Target, a BFN domain-containing protein from Coriobacteriaceae: MVRVDIETIVMATGSVPSLVVLRERASEADGGSTAPLRVLSIQTGPFEAAAISRGIEGVRGPRPITHDLFISTLAALGARLERVEINRVEAPIFYSRLIIARNRSEEIALDARPSDALALAVRSNAPIYVEDDVMNRASSAQRRTDEESRDEELDRFDRFAHTVTPDDF

Starting binder, a nanobody: EVQLVESGGGLVQAGGSLRLSCAASGSIDIIYLQRWYRQAPGKQRELVASIDINGFTSYVDSVKGRFTISRDNAENTLYLQMNSLKPEDTAVYYCWDLVPGSTVRSYWGQGTQVTVSS

Folding the sequences together gives this model.
């Protein structure tokens, strides 16, 4: 399994899909690797994309939304979200599961839409993993110069959420 | 920053084929999503085909099986292979790229005319 981070969220309306872009995390053991880090995207709805974005930014409205309540419910039951796994792809659909730890090392795997799994992961700071075969089938790597790669790294935290509308015509 | 230039349009007989190209120039790292749109006279611009960063493609029903979207990342060029052309395919065709940067932005080409005669 490959650990990934959310690189950006594109929130769109109308016929333009919303996207969650995931980038492979540089391994500590892989220091000095010249191989480009792989990127994949998951199409989702605008409300789902917004829910993920809110979780990243830590924005809380006057009332908890469902993803906030889900995390609170786990905590109230003595459970926690250990990790999210994006475990299968049947183009264009991605599948994921929540790995929930219960008392005394018990783990439960629950099927979830990637959009919900990611919204929960960002709220709980749970790591996000992608199966190797999913990453191989559905990712892209594009090598740039080393200088461009460093500049991209510095910019990525400023690009978590963006809005694109059909009126961009 | 990014400029898109379409080419390959022209006049073609019904049943014929054309290949459109969209060359991208400027500072380009990764393109999140690429699309072809078209606009027929007196009509609204409509989506024709999409290809995402994963290489997953989609098409409007009216062109499925006839049109193929593809790209060459080494040349920063997007293609639309159009086969079995119909008079209803007559339109100005536009490419569209969604590009990361300091902000995520979309870019449009100027368009190329495709005319299919009966």
């Amino acid at each position: 399994m490959v650990r990934v981070d959310i690189e950006t969220i594109v929130m769109a309306t109308g016929s333009v899909p919303s996207l969650v872009v995931l980038r492979e995390r540089a391994s500590e053991a892989d220091g000095g690797s010249t191989a480009p880090l792989r990127v994949l995207s998951i199409q989702t709805g605008p409300f789902e994309a917004a829910a993920i974005s809110r979780g990243i930014e830590g924005v809380r409205g006057p009332r908890p939304i469902t993803h906030d309540l889900f995390i609170s419910t786990l905590a109230a039951l003595g459970a926690r979200l250990e990790r999210v796994e994006i475990n299968r792809v049947e183009a264009p659909i991605f599948y994921s599961r929540l790995i929930i730890a219960r008392n005394r090392s018990e783990e439960i795997a629950l099927d979830a839409r990637p959009s919900d799994a990611l919204a929960l992961a960002v709220r709980s700071n749970a790591p996000i993993y992608v199966e190797d075969d999913v990453m191989n089938r559905a990712s892209s790597a594009q090598r740039r110069t080393d200088e461009e790669s460093r500049d991209e790294e510095l910019d990525r935290f400023d690009r978590f959420a963006h809005t694109v509308t059909p009126d961009d015509f | 920053e990014v400029q898109l230039v379409e080419s390959g349009g022209g006049l073609v007989q019904a049943g014929g084929s054309l290949r459109l190209s969209c060359a991208a120039s400027g500072s380009i790292d990764i393109i999140y999503l690429q699309r072809w749109y078209r606009q027929a006279p007196g009509k609204q611009r409509e989506l024709v085909a999409s290809i995402d960063i994963n290489g997953f493609t989609s098409y409007v029903d009216s062109v499925k099986g006839r049109f193929t979207i593809s790209r060459d990342n080494a040349e920063n060029t997007l293609y639309l292979q159009m086969n079995s052309l119909k008079p209803e395919d007559t339109a100005v065709y536009y490419c569209w790229d969604l590009v990361p940067g300091s902000t995520v932005r979309s870019y449009w080409g100027q368009g190329t005319q495709v005319t299919v005669s009966s």

The site spans target strands carrying Glu7, Thr8, Val10, Val21 and Val39 to Ser41, with neighbouring loops including Ser15 to Pro17 and Ala138. All structures and binding outcomes here are computed predictions, not measurements. Numbering runs sequentially along each chain rather than by an antibody scheme. Each variant mutates the baseline, the best binder so far, and is compared with it.

## Variant 1

Problem: Binder Asp29 (CDR1) forms a salt bridge with target Arg144. Asn54 (CDR2) rests against target Leu40 and Ala138 and hydrogen-bonds to the Ser41 backbone. Would p.Asp29Tyr/p.Asn54Met hurt binding?

Solution: Yes, it is predicted to hurt badly, leaving no reliable docked model. Both mutations remove polar interactions, but their effects cannot be separated here.

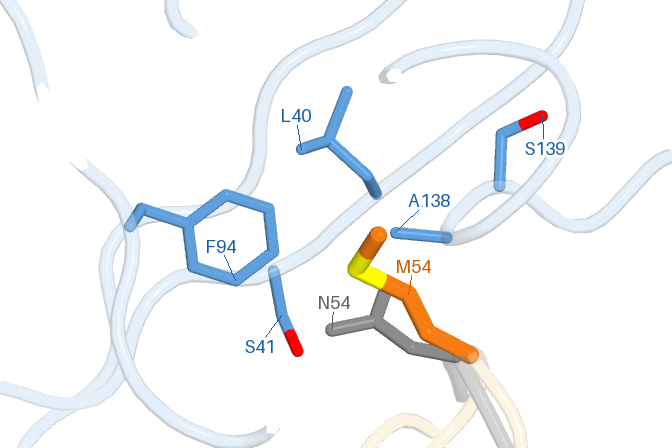
The p.Asn54Met mutation near target Leu40, Ser41 and Ala138, with the old side chain gray, the new one orange and target residues blue. Here and below, any dashes link polar atoms that lie close in one sampled model; the text follows the consensus of the predictions, so the two can differ.

## Variant 2

Problem: Binder Asp52 (CDR2) only grazes target Ser41 and Gln43. Does p.Asp52Thr do anything to binding at all?

Solution: Yes, it greatly weakens predicted binding, and the placement becomes uncertain. Such faint contacts do not explain the loss.

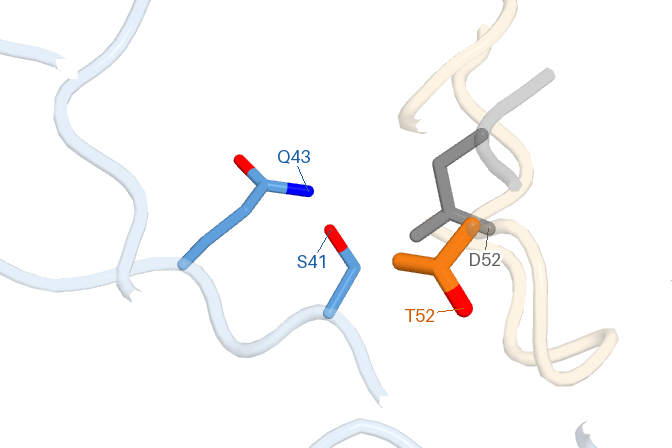
The p.Asp52Thr mutation beside target Ser41 and Gln43.

## Variant 3

Problem: Binder Tyr32 (CDR1) hydrogen-bonds to target Glu7 and lies against Thr8 and Val21. Is binding impaired by p.Tyr32Ser?

Solution: Yes, predicted binding is severely impaired, with no dependable pose. Serine keeps a hydroxyl but probably lacks the reach and packing surface that the ring provides.

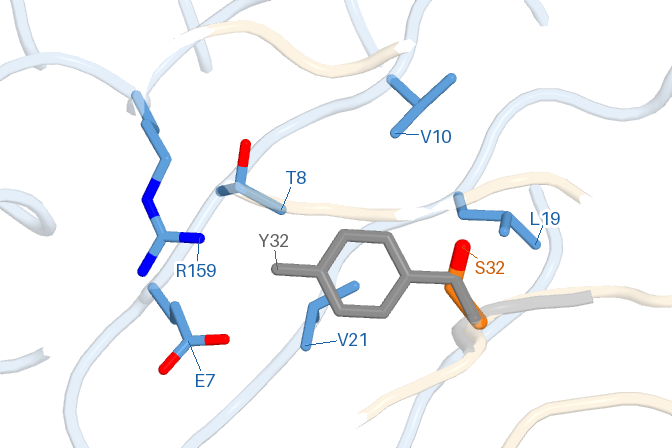
The p.Tyr32Ser mutation near target Glu7, Thr8 and Val21.

## Variant 4

Problem: Binder Ile53 (CDR2) sits against target Val39, Leu40 and Ser41. Would p.Ile53Val hurt the binder's grip?

Solution: No, it is predicted to improve it, and this becomes the baseline. Valine touches the same residues with one carbon fewer, suggesting that it fits more comfortably against this strand.

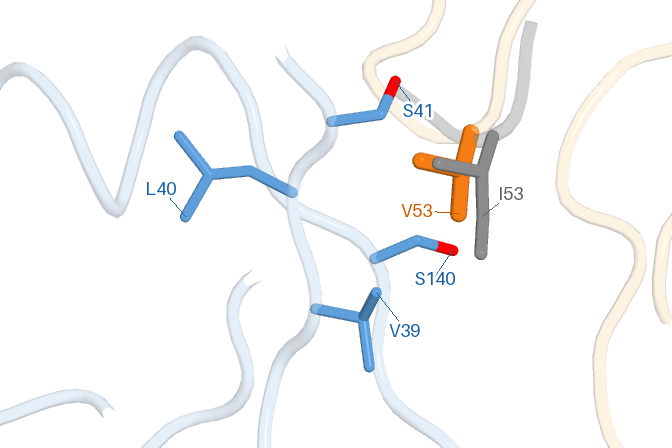
The p.Ile53Val mutation beside target Val39, Leu40 and Ser41.

## Variant 5

Problem: Binder Val99 (CDR3) has no lasting contact with the target. How does p.Val99Ile compare with the baseline in affinity?

Solution: It outperforms the baseline in predicted affinity and is carried forward. Isoleucine makes no lasting contact either, but the binder shifts, adding hydrogen bonds from Tyr32 to target Thr8 and from Val53 to target Ser140, the latter involving backbone. The benefit is probably indirect.

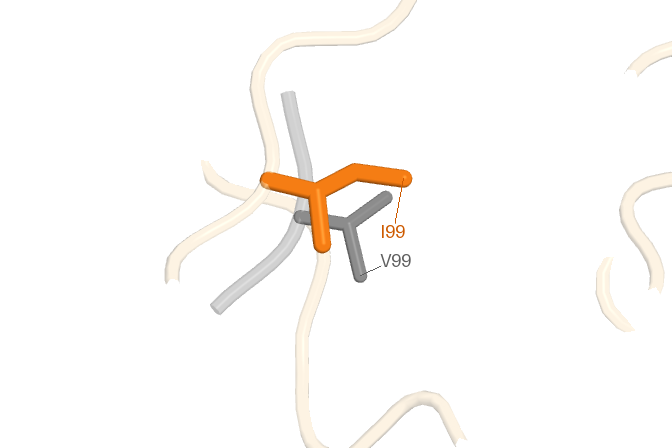
The p.Val99Ile mutation, with no target residue close enough to draw.

## Variant 6

Problem: Binder Arg35 (CDR1) hydrogen-bonds to the backbone of target Ser15, while Ser102 (CDR3) makes no consistent contact. Would p.Arg35Pro/p.Ser102Gln hurt how the binder sticks?

Solution: Yes, it is predicted to hurt greatly, and no convincing complex emerges. Proline cannot donate that bond and may distort the nanobody's backbone, though neither mutation is tested alone.

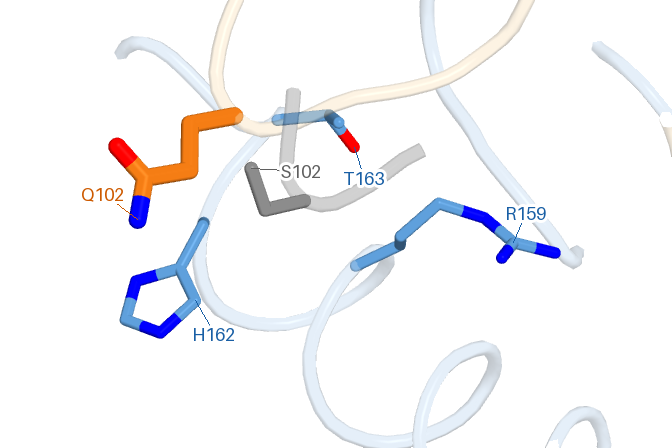
The p.Ser102Gln mutation near target Arg159, His162 and Thr163.

## Variant 7

Problem: In the current baseline, binder Leu98 (CDR3) leans on target Val16. Does p.Leu98Ile affect binding at all?

Solution: Yes, it weakens predicted binding. Isoleucine only brushes Val16, and the shifted binder loses Tyr32's hydrogen bond to target Thr8. Branching closer to the backbone seems to suit this hydrophobic contact less well.

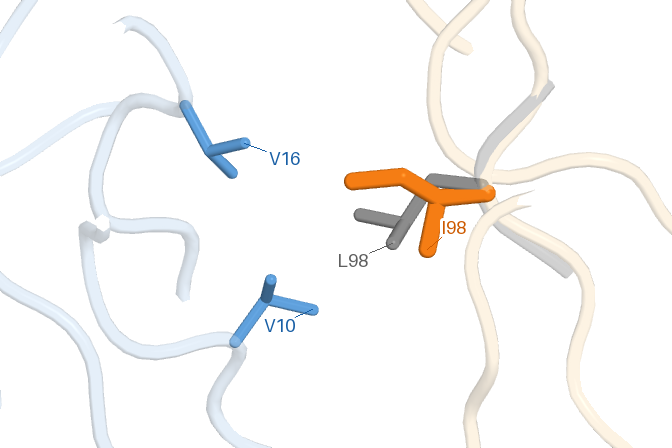
The p.Leu98Ile mutation near target Val10 and Val16.

## Variant 8

Problem: Binder Leu98 still rests on target Val16. Is binding impaired by p.Leu98Phe?

Solution: Yes, predicted binding is heavily impaired, with no trustworthy placement. The ring may be too bulky. Both replacements are hydrophobic, so leucine's shape appears to matter.

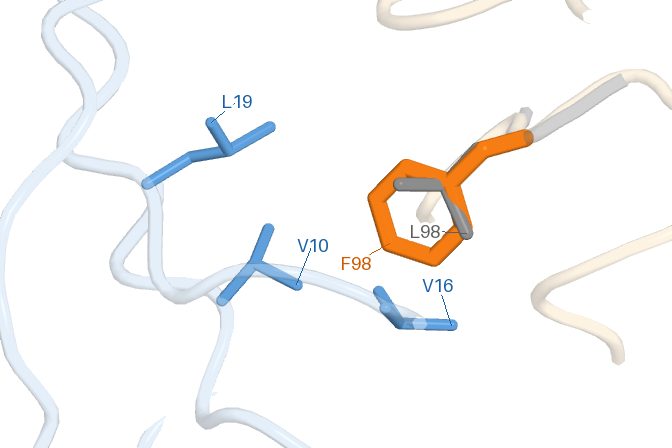
The p.Leu98Phe mutation near target Val10, Val16 and Leu19.

## Variant 9

Problem: Binder Ser27 (CDR1) has no stable target contact, and Val104 (CDR3) touches target Val10. Would p.Ser27Ala/p.Val104Leu hurt the binder's grip?

Solution: Yes, it is expected to weaken binding. Ala27 gains no contact and Leu104 still meets Val10, but the binder moves and Tyr32 loses its own contact with Val10. The larger leucine may displace it, although the alanine could also contribute.

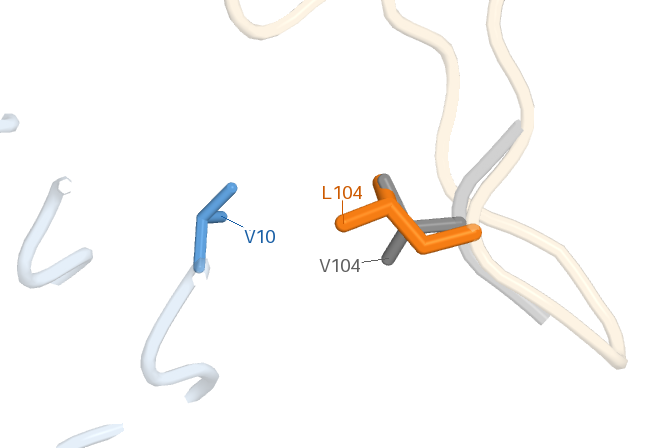
The p.Val104Leu mutation beside target Val10.

## Variant 10

Problem: Binder Asn54 nestles against target Leu40 and Ala138 while hydrogen-bonding to the Ser41 backbone. How does p.Asn54Thr compare with the baseline?

Solution: It falls far short in predicted affinity and finds no reliable pose. Threonine is polar too, but its short, branched side chain probably cannot reproduce the amide's combination of bonding and packing.

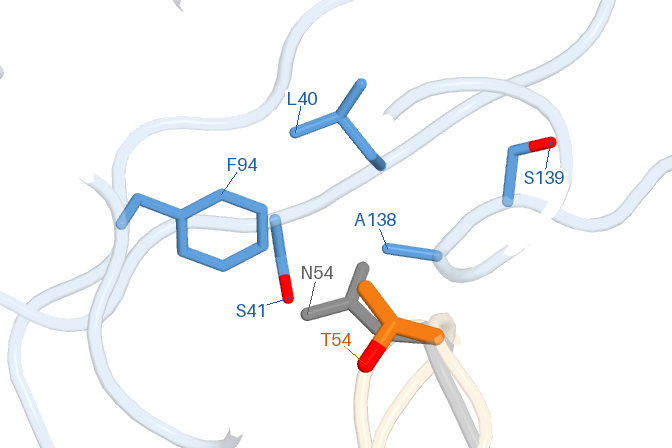
The p.Asn54Thr mutation near target Leu40, Ser41 and Ala138.

## Variant 11

Problem: Binder Asn54 retains those contacts with target Leu40, Ser41 and Ala138. Would p.Asn54Ser hurt binding?

Solution: Yes, it is predicted to hurt greatly. Serine hydrogen-bonds to Ser41 and the Ala138 backbone but no longer packs against Leu40. As the binder shifts, Tyr32 loses its bond to target Thr8 and Phe56 leaves target Ala138. Extra hydrogen bonds apparently cannot replace asparagine's fit.

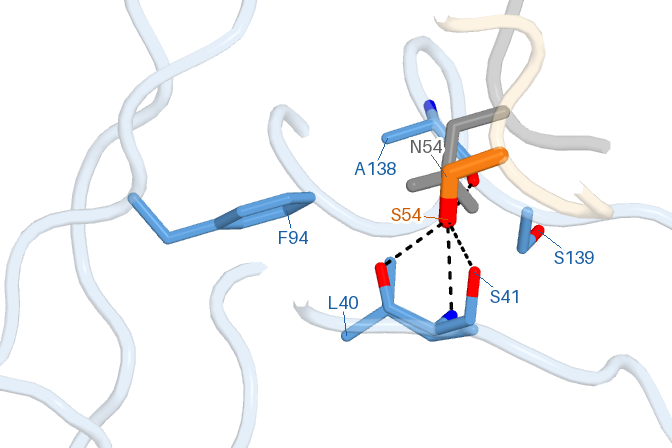
The p.Asn54Ser mutation beside target Leu40, Ser41 and Ala138.

## Variant 12

Problem: Binder Pro100 and Gly101 (CDR3) make no persistent target contacts in the baseline. Does p.Pro100Asp/p.Gly101Lys do anything to binding?

Solution: Yes, it weakens modelled binding. Asp100 just skims target Thr8, and Lys101 finds no partner. The pose moves, breaking binder Asp29's salt bridge with target Arg23 and Tyr32's hydrogen bond to target Glu7. An acid near Glu7 or an altered loop shape could be responsible.

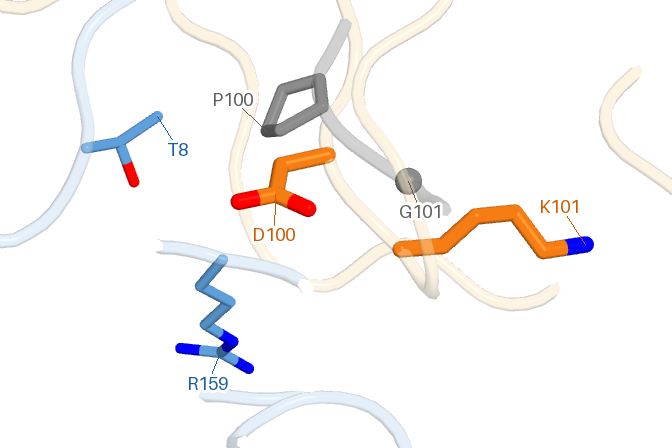
The p.Pro100Asp/p.Gly101Lys mutations near target Thr8 and Arg159.

## Variant 13

Problem: Binder Tyr32 hydrogen-bonds to target Glu7 and Thr8 and covers Thr8, Val10 and Val21, while Leu98 contacts target Val16. Is binding impaired by p.Tyr32Ile/p.Leu98Ile?

Solution: Yes, it is impaired in the prediction. Ile32 keeps only Val21, and Ile98 merely grazes Val10 and Val16. In the shifted pose, binder Leu33 trades target Pro17 for Leu19. Since p.Leu98Ile is already unfavorable alone, the cost of losing tyrosine is unclear here.

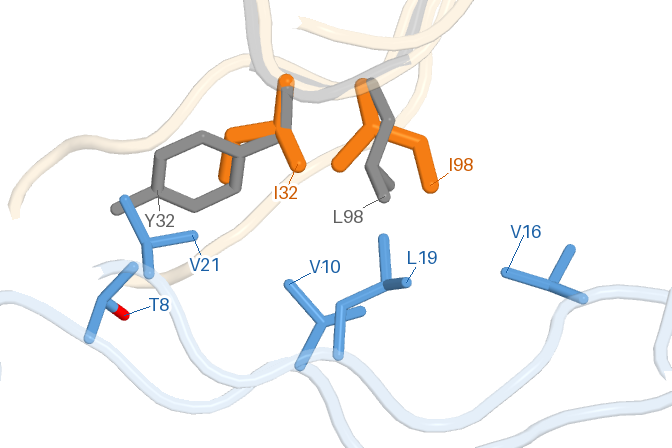
The p.Tyr32Ile/p.Leu98Ile mutations near target Thr8, Val10, Val16 and Val21.

## Variant 14

Problem: Binder Asp52 now makes only glancing contact with target Ser41. Would p.Asp52Trp hurt the binder's grip?

Solution: Yes, it is predicted to weaken it sharply, leaving the docking unresolved. Because the much smaller threonine also fares badly, bulk alone is an unlikely explanation. Aspartate may help shape CDR2.

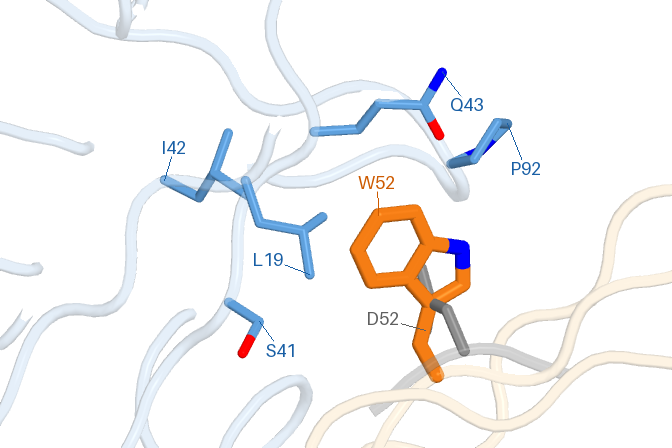
The p.Asp52Trp mutation near target Leu19, Ser41 and Gln43.

## Variant 15

Problem: Neither Pro100 nor Thr103 in the binder's CDR3 holds a regular target contact. How does p.Pro100Lys/p.Thr103Gly compare with the baseline?

Solution: It exceeds the baseline in predicted affinity and replaces it. Lys100 lies against target Glu7, while Gly103 makes no steady contact. The binder resettles: Asp29 gains a backbone-to-backbone hydrogen bond with target Gln142, and Ile30 meets target Ser139. Against that, Asp29 nears the like-charged Glu7, Val53 loses its bond to target Ser140, and Asn54 and Phe56 leave target Ala138. Lysine's charge may suit Glu7 and glycine may loosen the loop, but neither effect is isolated.

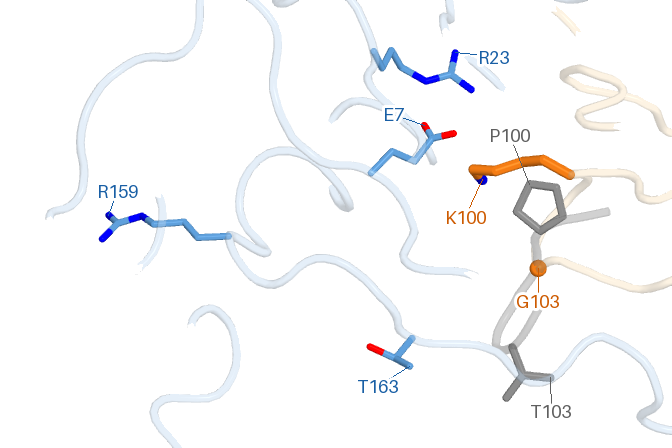
The p.Pro100Lys/p.Thr103Gly mutations near target Glu7, Arg23 and Arg159.

## Variant 16

Problem: Binder Val53 contacts target Val39, Leu40, Ser41 and Ser139, with a backbone hydrogen bond to the last. Would p.Val53Ile hurt binding?

Solution: Yes, it is predicted to hurt a great deal. Isoleucine loses Leu40 and that hydrogen bond, and binder Asp29 loses its links to target Arg23 and Gln142. New contacts toward the target's C-terminus do not compensate. As in variant 4, the extra carbon appears to hinder close seating.

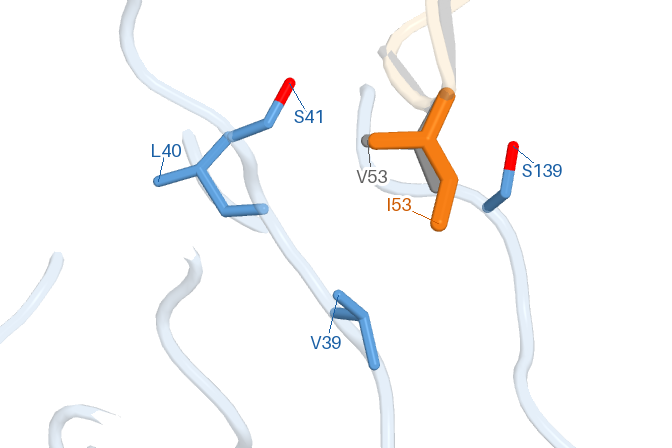
The p.Val53Ile mutation beside target Val39, Leu40, Ser41 and Ser139.

## Variant 17

Problem: Binder Tyr32 hydrogen-bonds to target Glu7 and Thr8 and presses against Thr8 and Val21. Does p.Tyr32Leu change binding at all?

Solution: Yes, it greatly weakens predicted binding. The binder docks differently, with leucine touching only Val21. This partly polar surface seems to need tyrosine's ring and hydroxyl together.

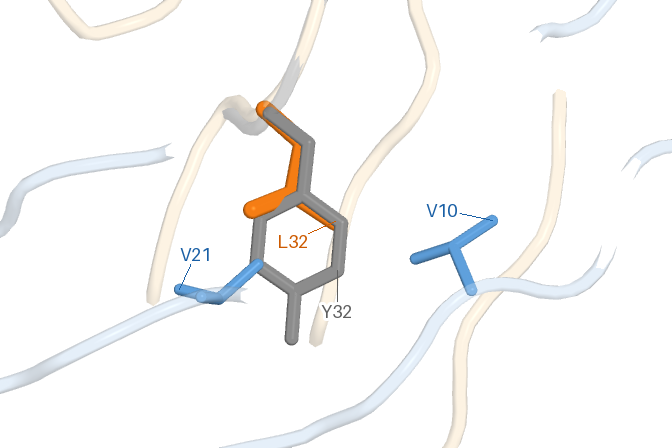
The p.Tyr32Leu mutation near target Val10 and Val21.

## Variant 18

Problem: Binder Asn54 now touches target Leu40 and hydrogen-bonds to the Ser41 backbone. Is binding impaired by p.Asn54Met alone?

Solution: Yes, predicted binding is severely impaired, with no credible pose. Methionine is longer and cannot donate the amide's hydrogen bond. This mutation could by itself account for the result of variant 1.

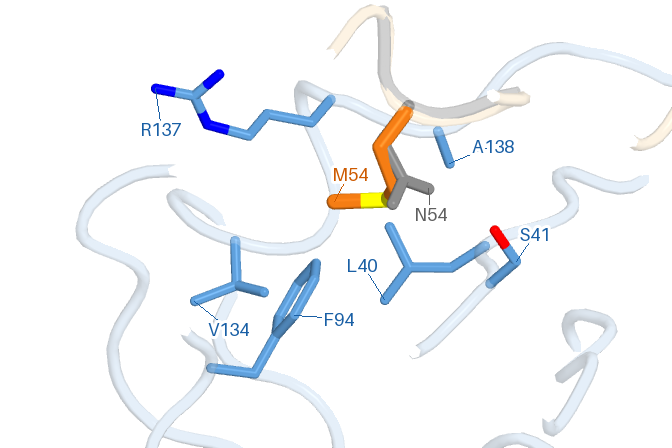
The p.Asn54Met mutation near target Leu40, Ser41 and Ala138.

## What the target wants

The best design is variant 15, carrying p.Ile53Val/p.Val99Ile/p.Pro100Lys/p.Thr103Gly. It is predicted to bind far better than the starting nanobody, with a confidently modelled interface.

Final sequence: EVQLVESGGGLVQAGGSLRLSCAASGSIDIIYLQRWYRQAPGKQRELVASIDVNGFTSYVDSVKGRFTISRDNAENTLYLQMNSLKPEDTAVYYCWDLIKGSGVRSYWGQGTQVTVSS

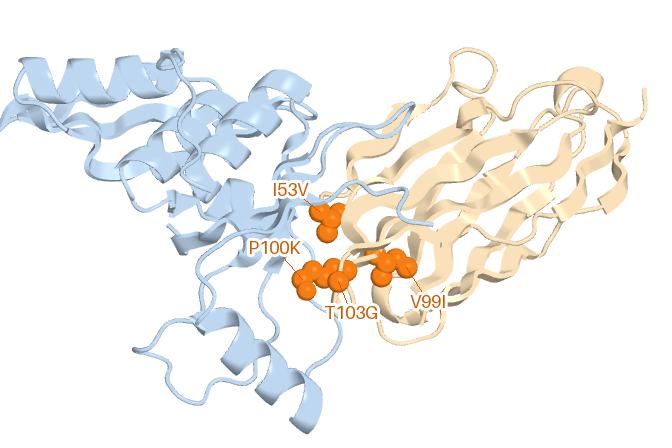
The final complex, with the target pale blue, the binder pale orange and the mutated side chains as orange spheres.

The predictions favor precisely fitting side chains against the target's strands. At binder position 32, they favor tyrosine, which bonds to target Glu7 and Thr8 while covering Val21. Along target Val39 to Ser41, they favor compact valine at 53 and asparagine's amide at 54, with Asp52 retained despite its faint contact. Position 98 prefers leucine, finally lying against target Val10 and Pro166. Isoleucine at 99 appears to help indirectly, and Lys100 near target Glu7 is favored in combination with Gly103.

Other modelled contacts are not tested individually. Binder Asp29 pairs with target Arg23, Arg35 bonds to the Ser15 backbone, and Phe56 covers the patch around Val89, Pro92 and Phe94. Binder Leu33, Trp96 and Trp108 meet target Pro17, Val16 and Phe169, respectively.

The predictions argue against extra bulk at 53, a ring or early branching at 98, and replacing Tyr32, Asp52 or Asn54, even with residues that seem chemically similar or add hydrogen bonds.